# Minibinder variants against an Akanthomyces cupin

The target was a cupin type-2 domain-containing protein from Akanthomyces, possibly a single domain of it.

Target sequence: MSISIPKSFSAITDTWAPHLVASVNGQHIKIAKIDGSFVFHSHPESEEVFYVLSGRLTMKFEDRDDIVMDTGDMYVVPKGVRHCPVADNAQIMLVEAADTINTGDAPASERTRAVNNRFHGN

Starting binder: SPLTKEELAEEFMRVARELIAALERAMRRVARSRGSRRRRRRRLAELREAIRNLRRGLRRVARGGFYSYEDLQYYIQVMRRFIKKLQ

The predicted pose of the binder on its target:
Amino acid sequence: MSISIPKSFSAITDTWAPHLVASVNGQHIKIAKIDGSFVFHSHPESEEVFYVLSGRLTMKFEDRDDIVMDTGDMYVVPKGVRHCPVADNAQIMLVEAADTINTGDAPASERTRAVNNRFHGN
Amino acid sequence: SPLTKEELAEEFMRVARELIAALERAMRRVARSRGSRRRRRRRLAELREAIRNLRRGLRRVARGGFYSYEDLQYYIQVMRRFIKKLQ
Repeated sequence: MSISIPKSFSAITDTWAPHLVASVNGQHIKIAKIDGSFVFHSHPESEEVFYVLSGRLTMKFEDRDDIVMDTGDMYVVPKGVRHCPVADNAQIMLVEAADTINTGDAPASERTRAVNNRFHGN
Repeated sequence: SPLTKEELAEEFMRVARELIAALERAMRRVARSRGSRRRRRRRLAELREAIRNLRRGLRRVARGGFYSYEDLQYYIQVMRRFIKKLQ
């Protein structure tokens, strides 16, 4: 059975709460609604794909210029690069290692969320 | 004069321990709550993972050199905000 990303988003009410939609070759494909500012963090051991499905995302960095991503844009955050996504009611897809913790090397905060697996049990 | 990096790392660890205690209190409140068993289980898992993360962070900062001076300042404020929200 295929997965409808639009229908999946209609069931999501929280922001910054990654929801698993598929697993492939040790990677997780996740979706999230995002609003406001995340937290600066990095993933020393893995890369992370951000793909904007709706709205606009500003990726803020500590060591380089910010990147503004419109709907349809994709960016791969390199290993160990500290970053902070900022958005006004955007919808994104993430592709990342199955063991990725959303806030990475940052201490736990209100942004630290367990992956929601409600869709994956189908 | 400003705090040394060592003093700031000690403050980070103190605030992280305070946050762990606040999360443990929040877990006890959730465990006693009524309502959906599934929603309760999910909330407890999130709080448990947050505690594991903070314990790892305590070990890393205690070893020295994990965070920069500026990152320590930033994360102390992030943790303080979270403690406040858990009240």

All structures and binding outcomes here are computed predictions, and none was checked by experiment.

## 1. Leucine 19 to phenylalanine, tyrosine 67 to methionine

In the binder's first helix, Leu19 grazed target Ala108, while Tyr67, in a loop, hydrogen-bonded to the backbone of target Asp105. In this variant, the predicted interaction with the target was greatly weakened.

No reliable pose emerged. Methionine lacks tyrosine's hydroxyl and phenylalanine needs more room than leucine, so either mutation could have been responsible.

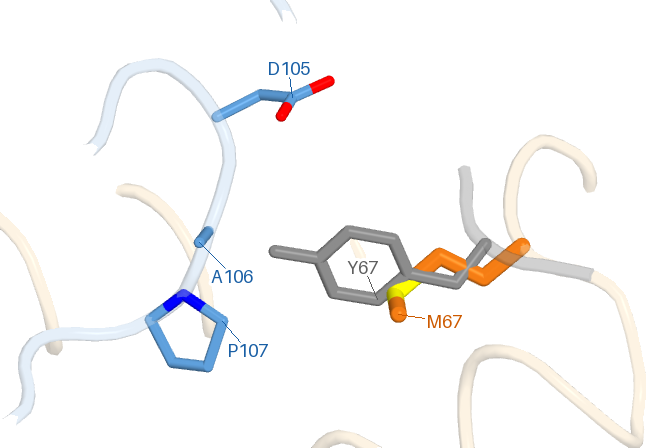
Tyrosine 67 to methionine, overlaid on the earlier pose near target Asp105, Ala106 and Pro107, with the old side chain gray, the new one orange and the target blue. The close-ups each come from a single predicted structure, whose polar contacts are dashed; only those that persist from model to model count as bonds in the text.

## 2. Glutamate 49 to valine, tyrosine 75 to serine

Binder Glu49, in helix 2, only brushed target Ile101. Tyr75, in helix 3, lay against target Arg82, Ala106 and Pro107 and hydrogen-bonded to Arg82 and the Phe40 backbone. With these mutations, predicted affinity fell sharply.

The binder could not be placed with confidence. Serine keeps a hydroxyl but has neither the ring nor the reach to bridge these target loops, making it the likelier cause.

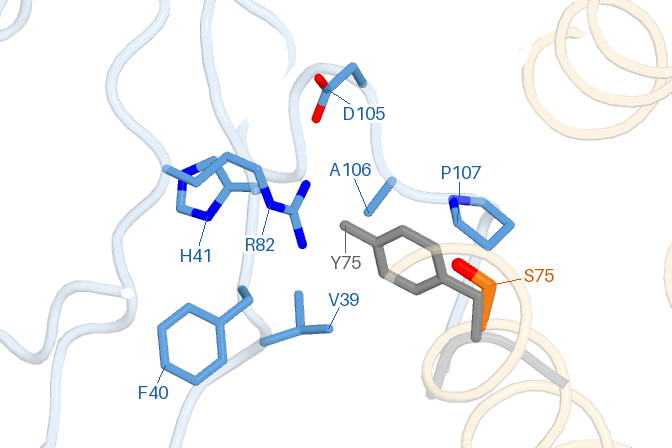
Tyrosine 75 to serine, overlaid on the earlier pose near target Phe40, Arg82, Ala106 and Pro107.

## 3. Leucine 54 to threonine, phenylalanine 82 to leucine

Binder Leu54, in helix 2, rested on target Pro107 and Ala108, and binder Phe82, in helix 3, covered target Ala108, Ser109 and Glu110. The pair was a large loss for predicted binding.

Again the pose was uncertain. Both mutations shrank side chains facing the same target loop, and their effects could not be separated.

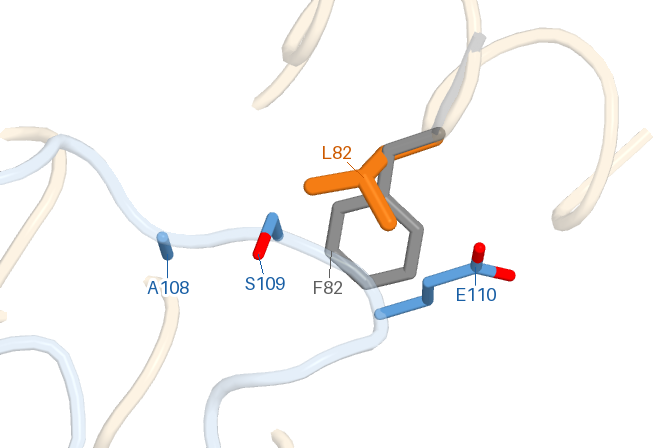
Phenylalanine 82 to leucine, overlaid on the earlier pose beside target Ala108, Ser109 and Glu110.

## 4. Glutamate 46 to tyrosine, leucine 54 to asparagine

In binder helix 2, Glu46 formed a salt bridge with target Arg113 and touched Ala114, while Leu54 met target Pro107 and Ala108. As a result of the mutations, much of the predicted affinity was lost.

There was no dependable pose to inspect. Tyrosine may have been too bulky, or asparagine too polar beside a proline. The starting design remained the running best.

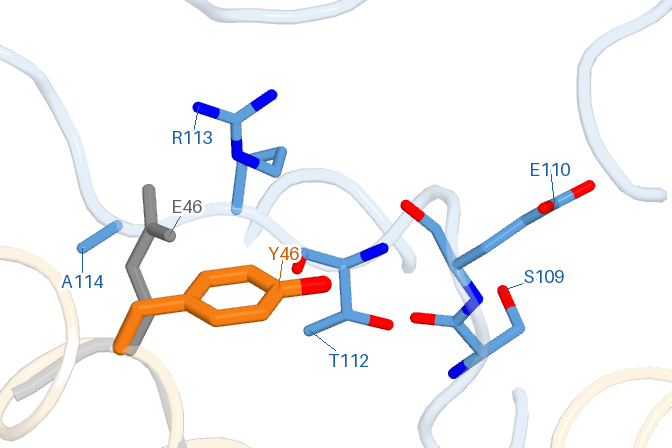
Glutamate 46 to tyrosine, overlaid on the earlier pose near target Thr112, Arg113 and Ala114.

## 5. Glutamate 46 to asparagine, glutamate 49 to valine

Binder Glu46 paired with target Arg113, and Glu49 lay at the edge of target Ile101. This variant was a keeper, predicted to bind far better, and became the running best.

Asn46 packed against target Arg113 and hydrogen-bonded to the Ala114 backbone, while Val49 settled on Ala114. Short, neutral side chains probably fitted this loop well enough to outweigh the lost salt bridge. Valine's presence here also pointed to Ser75 as the problem in variant 2.

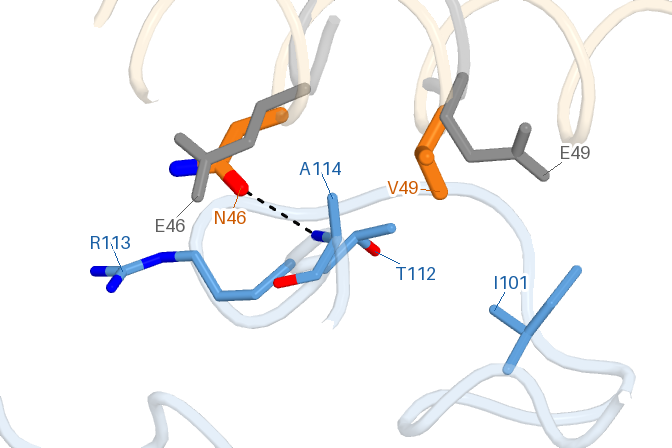
Glutamate 46 to asparagine and glutamate 49 to valine, with target Ile101, Thr112, Arg113 and Ala114.

## 6. Asparagine 46 to aspartate, phenylalanine 82 to leucine

Binder Asn46 held target Arg113 and the Ala114 backbone, and Phe82 spanned target Ala108 to Glu110. In this variant, the modelled interaction was much weaker.

Asp46 kept asparagine's contacts and added a salt bridge to Arg113, but Leu82 no longer packed against Ala108. Contacts gained elsewhere did not compensate. Losing the ring was a plausible cause, although the added charge could also have carried a cost.

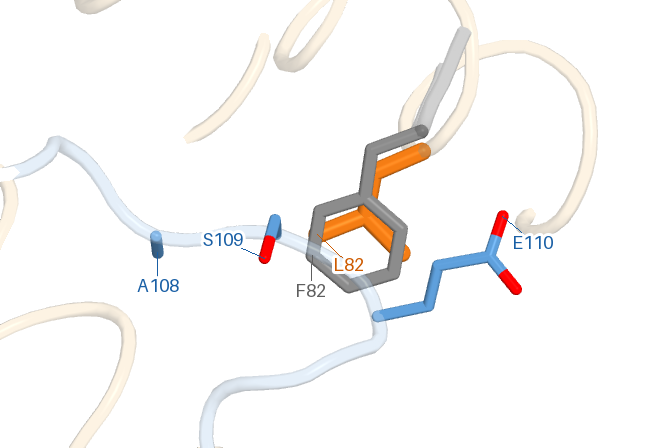
Phenylalanine 82 to leucine, with target Ala108, Ser109 and Glu110.

## 7. Aspartate 71 to valine, phenylalanine 82 to asparagine

Binder Asp71, in helix 3, formed a salt bridge with target Arg82 but sat near the like charge of target Glu62. Binder Phe82 lay along target Ala108 to Glu110. With these mutations, computed affinity dropped steeply.

Val71 only packed against target Arg82, and Asn82 traded the ring's packing for a hydrogen bond to the Ala108 backbone. Binder Phe12 lost target Pro107, and Tyr74 lost target Val39 and its bond to Phe40, suggesting that the whole binder had shifted.

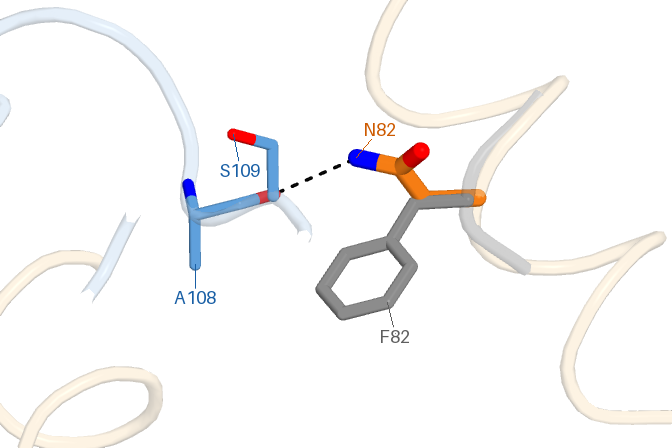
Phenylalanine 82 to asparagine near target Ala108 and Ser109, with the old binder overlaid on the new pose.

## 8. Asparagine 53 to alanine, aspartate 71 to glutamine

Binder Asn53, in helix 2, packed against target Pro107 and Ala108 and hydrogen-bonded to the backbone of Ala106 and Ala108. Asp71 sat by target Glu62 and Arg82. The pair was a clear gain for predicted binding and became the running best.

Gln71 hydrogen-bonded to Glu62 and still lay against Arg82, probably relieving the repulsion. Ala53 hardly reached the target, yet binder Val49 gained target Ile101 and Arg113, and Val78 gained Ser109. The smaller residue may have let the helices settle closer, but neither mutation was tested alone.

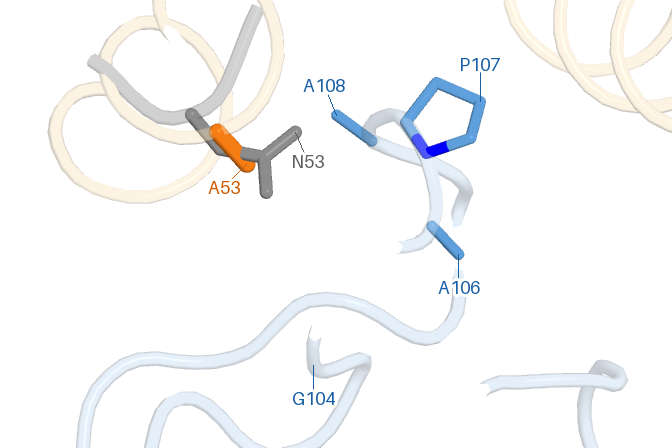
Asparagine 53 to alanine, with target Gly104, Ala106, Pro107 and Ala108.

## 9. Valine 15 to threonine, arginine 34 to glycine

Neither binder Val15, in helix 1, nor Arg34, in a loop, made lasting contact with the target. As a result of these mutations, predicted affinity was neither appreciably gained nor lost.

The new residues also stayed clear of the target, which likely explained the indifference. The running best was unchanged.

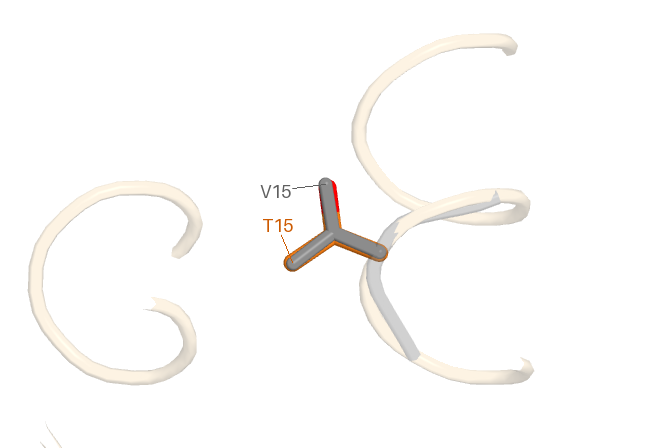
Valine 15 to threonine, with no target residue near enough to be drawn.

## 10. Asparagine 46 to methionine, valine 49 to glutamine

Binder Asn46 bonded to the target's Ala114 backbone, and Val49 sat against target Ile101, Arg113 and Ala114. This variant was dropped, as it was predicted to bind far worse.

Met46 still touched Arg113 but lost the hydrogen bond, and Gln49 met Ile101 and Thr112. Neither held Ala114, which suggested again that long side chains fitted this patch poorly.

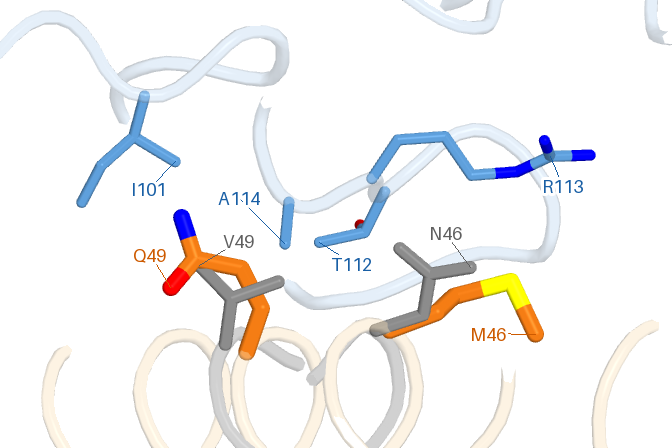
Valine 49 to glutamine and asparagine 46 to methionine, with target Ile101, Thr112, Arg113 and Ala114.

## 11. Leucine 54 to isoleucine, glutamine 71 to arginine

Binder Leu54 rested on target Pro107 and Ala108, and Gln71 hydrogen-bonded to target Glu62 beside Arg82. In this variant, the predicted interaction was weakened.

Ile54 kept leucine's contacts. Arg71 formed a salt bridge with Glu62 but brought a positive charge close to target Arg82. That repulsion, the mirror image of aspartate's, was the more apparent cost.

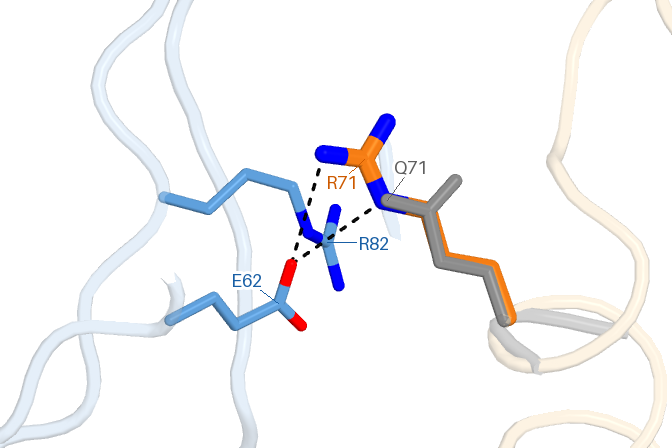
Glutamine 71 to arginine, with target Glu62 and Arg82.

## 12. Glutamine 71 to glutamate, phenylalanine 82 to leucine

Binder Gln71 met target Glu62 and Arg82, while binder Phe82 covered target Ala108 to Glu110. With these mutations, expected affinity fell a long way.

Glu71 gained a salt bridge to target Arg82 but restored the repulsion with Glu62. Leu82 reached the same residues as phenylalanine, though perhaps less snugly. Both could have contributed.

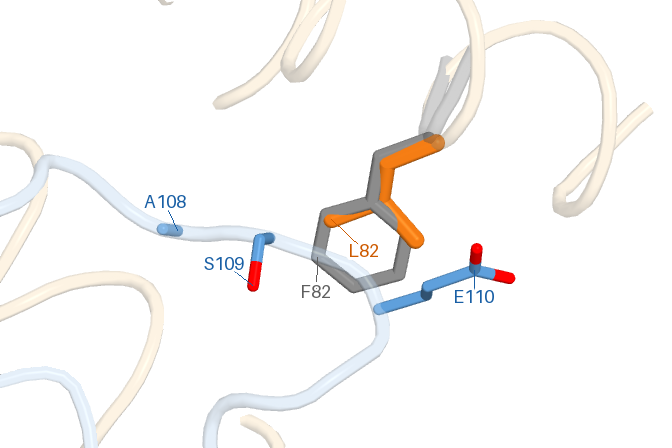
Phenylalanine 82 to leucine beside target Ala108, Ser109 and Glu110.

## 13. Glutamine 71 to lysine, tyrosine 75 to histidine

Binder Gln71 bonded to target Glu62, and Tyr75 linked the target's Phe40 backbone with Arg82, Ala106 and Pro107. The pair was a heavy loss for modelled binding.

Lys71 formed a salt bridge with Glu62. His75 kept the hydrogen bond to target Arg82 and still touched Ala106 and Pro107, but lost the Phe40 bond and the packing against Arg82. Like serine, it was probably too short, though lysine's share was unknown.

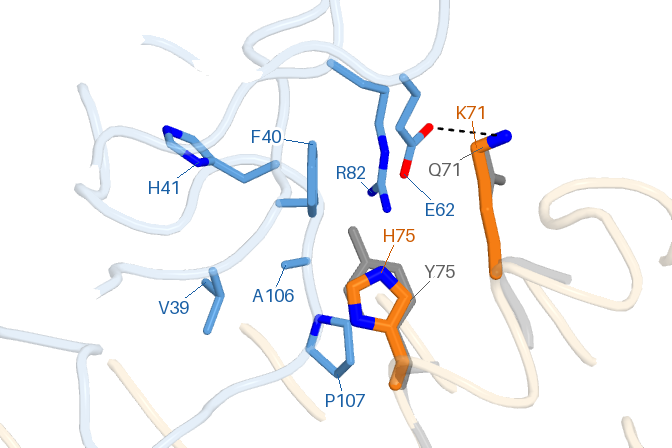
Tyrosine 75 to histidine and glutamine 71 to lysine, with target Phe40, Glu62, Arg82, Ala106 and Pro107.

## 14. Tyrosine 74 to valine, phenylalanine 82 to leucine

In binder helix 3, Tyr74 lay on target Val39 and Phe40 and hydrogen-bonded to the Phe40 backbone, while Phe82 covered target Ala108 to Glu110. As a result of the mutations, a great deal of predicted affinity was lost.

Val74 made no stable contact, and Leu82 only skimmed the target. Binder Gln71 and Tyr75 lost their bonds to target Glu62 and Phe40, respectively, while helix 2 gained contacts around target Ile101. Without these rings, the binder seemed to tip toward helix 2.

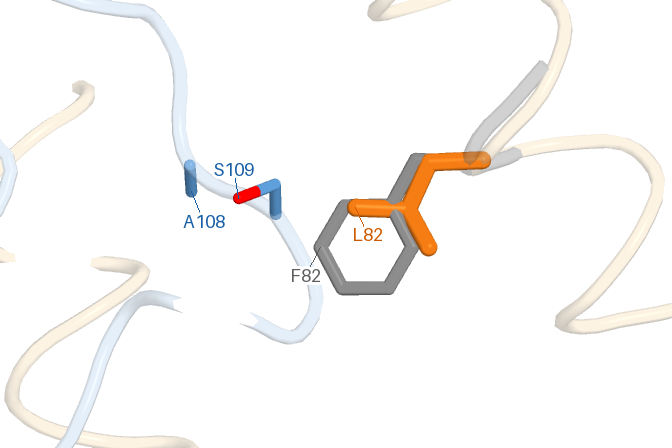
Phenylalanine 82 to leucine near target Ala108 and Ser109, with the old binder overlaid on the new pose.

## 15. Leucine 54 to threonine, serine 68 to threonine

Binder Leu54 packed against target Pro107 and Ala108, whereas Ser68, in a loop, had no regular target partner. This variant was kept as the running best, being predicted to bind better.

Thr54 exchanged that packing for a hydrogen bond to the Ala108 backbone, and binder Leu19 now rested on Ala108. Thr68 stayed off the target, so Thr54 was the likelier contributor. Its poor showing in variant 3 may have reflected the accompanying Leu82 or the earlier background.

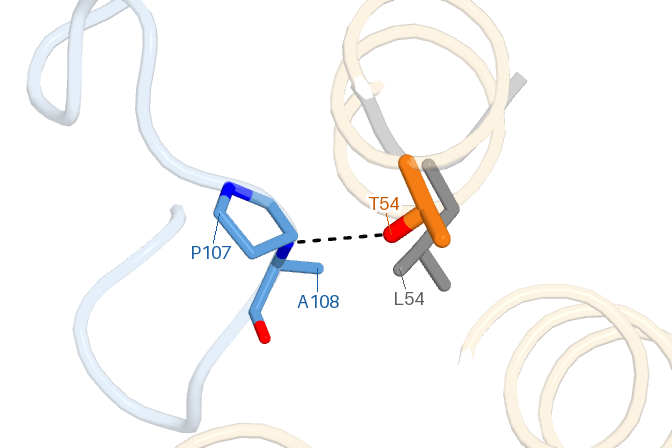
Leucine 54 to threonine, with target Pro107 and Ala108.

## 16. Tyrosine 67 to histidine, tyrosine 74 to leucine

Binder Tyr67 bonded to the target's Asp105 backbone, and Tyr74 held target Val39 and Phe40. In this variant, the computed interaction was severely weakened.

His67 only grazed Asp105, and Leu74 lost steady contact. Binder Phe12 left target Pro107, and Leu19 and Thr54 lost their hold on Ala108. The tyrosines probably helped to position the whole binder, so their removal was felt at a distance.

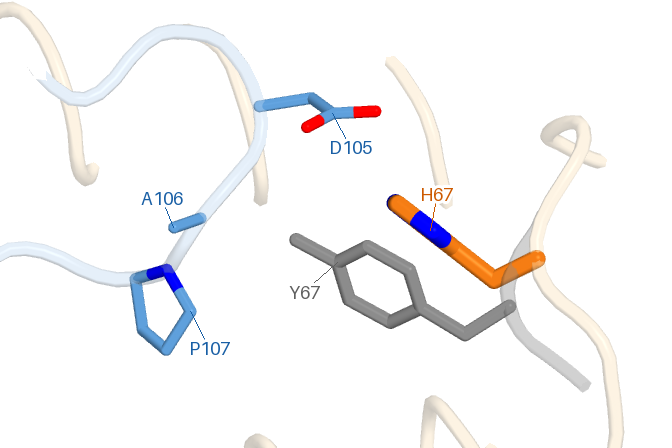
Tyrosine 67 to histidine, with target Asp105, Ala106 and Pro107.

## The overall best design

Variant 15 was the overall best, with a confidently modelled interface and far better predicted binding than the start. It carried Asn46, Val49, Ala53, Thr54, Thr68 and Gln71.

Final binder: SPLTKEELAEEFMRVARELIAALERAMRRVARSRGSRRRRRRRLANLRVAIRATRRGLRRVARGGFYTYEQLQYYIQVMRRFIKKLQ

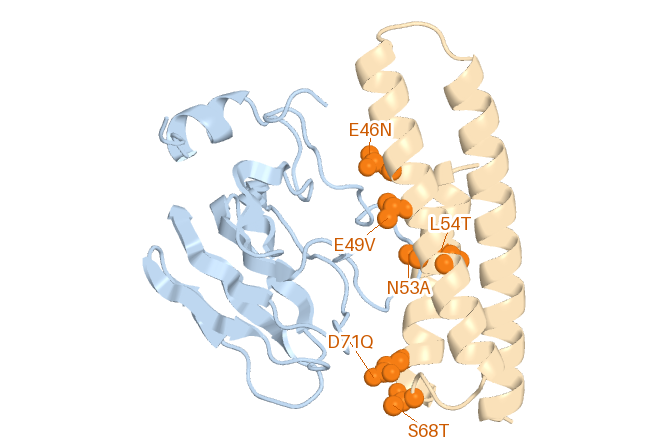
The final complex, with the target pale blue, the binder pale orange and the side chains that differ from the start as orange spheres.

## What the target wants from a binder

The predictions favored an aromatic framework on the binder: Tyr74 and Tyr75 at the target's Phe40 backbone, Tyr67 at Asp105, and Phe82 along Ala108 to Glu110. Every variant that replaced one of these was predicted to bind far worse, although each also carried a second mutation. Binder Phe12, Leu19, Phe66, Val78 and Met79 supplied further packing, and Lys85 paired with target Glu110.

On helix 2, the predictions favored compact, neutral side chains: Asn46 and Thr54 to bond with the target backbone, Val49 against target Ile101, Arg113 and Ala114, and a small residue at 53. At binder position 71, they favored a neutral amide able to sit beside both target Glu62 and Arg82.

They argued against shrinking the aromatic residues, placing long side chains at 46 and 49, or putting either charge at 71. No variant that added a salt bridge improved predicted binding, whereas the improved variants all gained hydrogen bonds and packing through neutral side chains.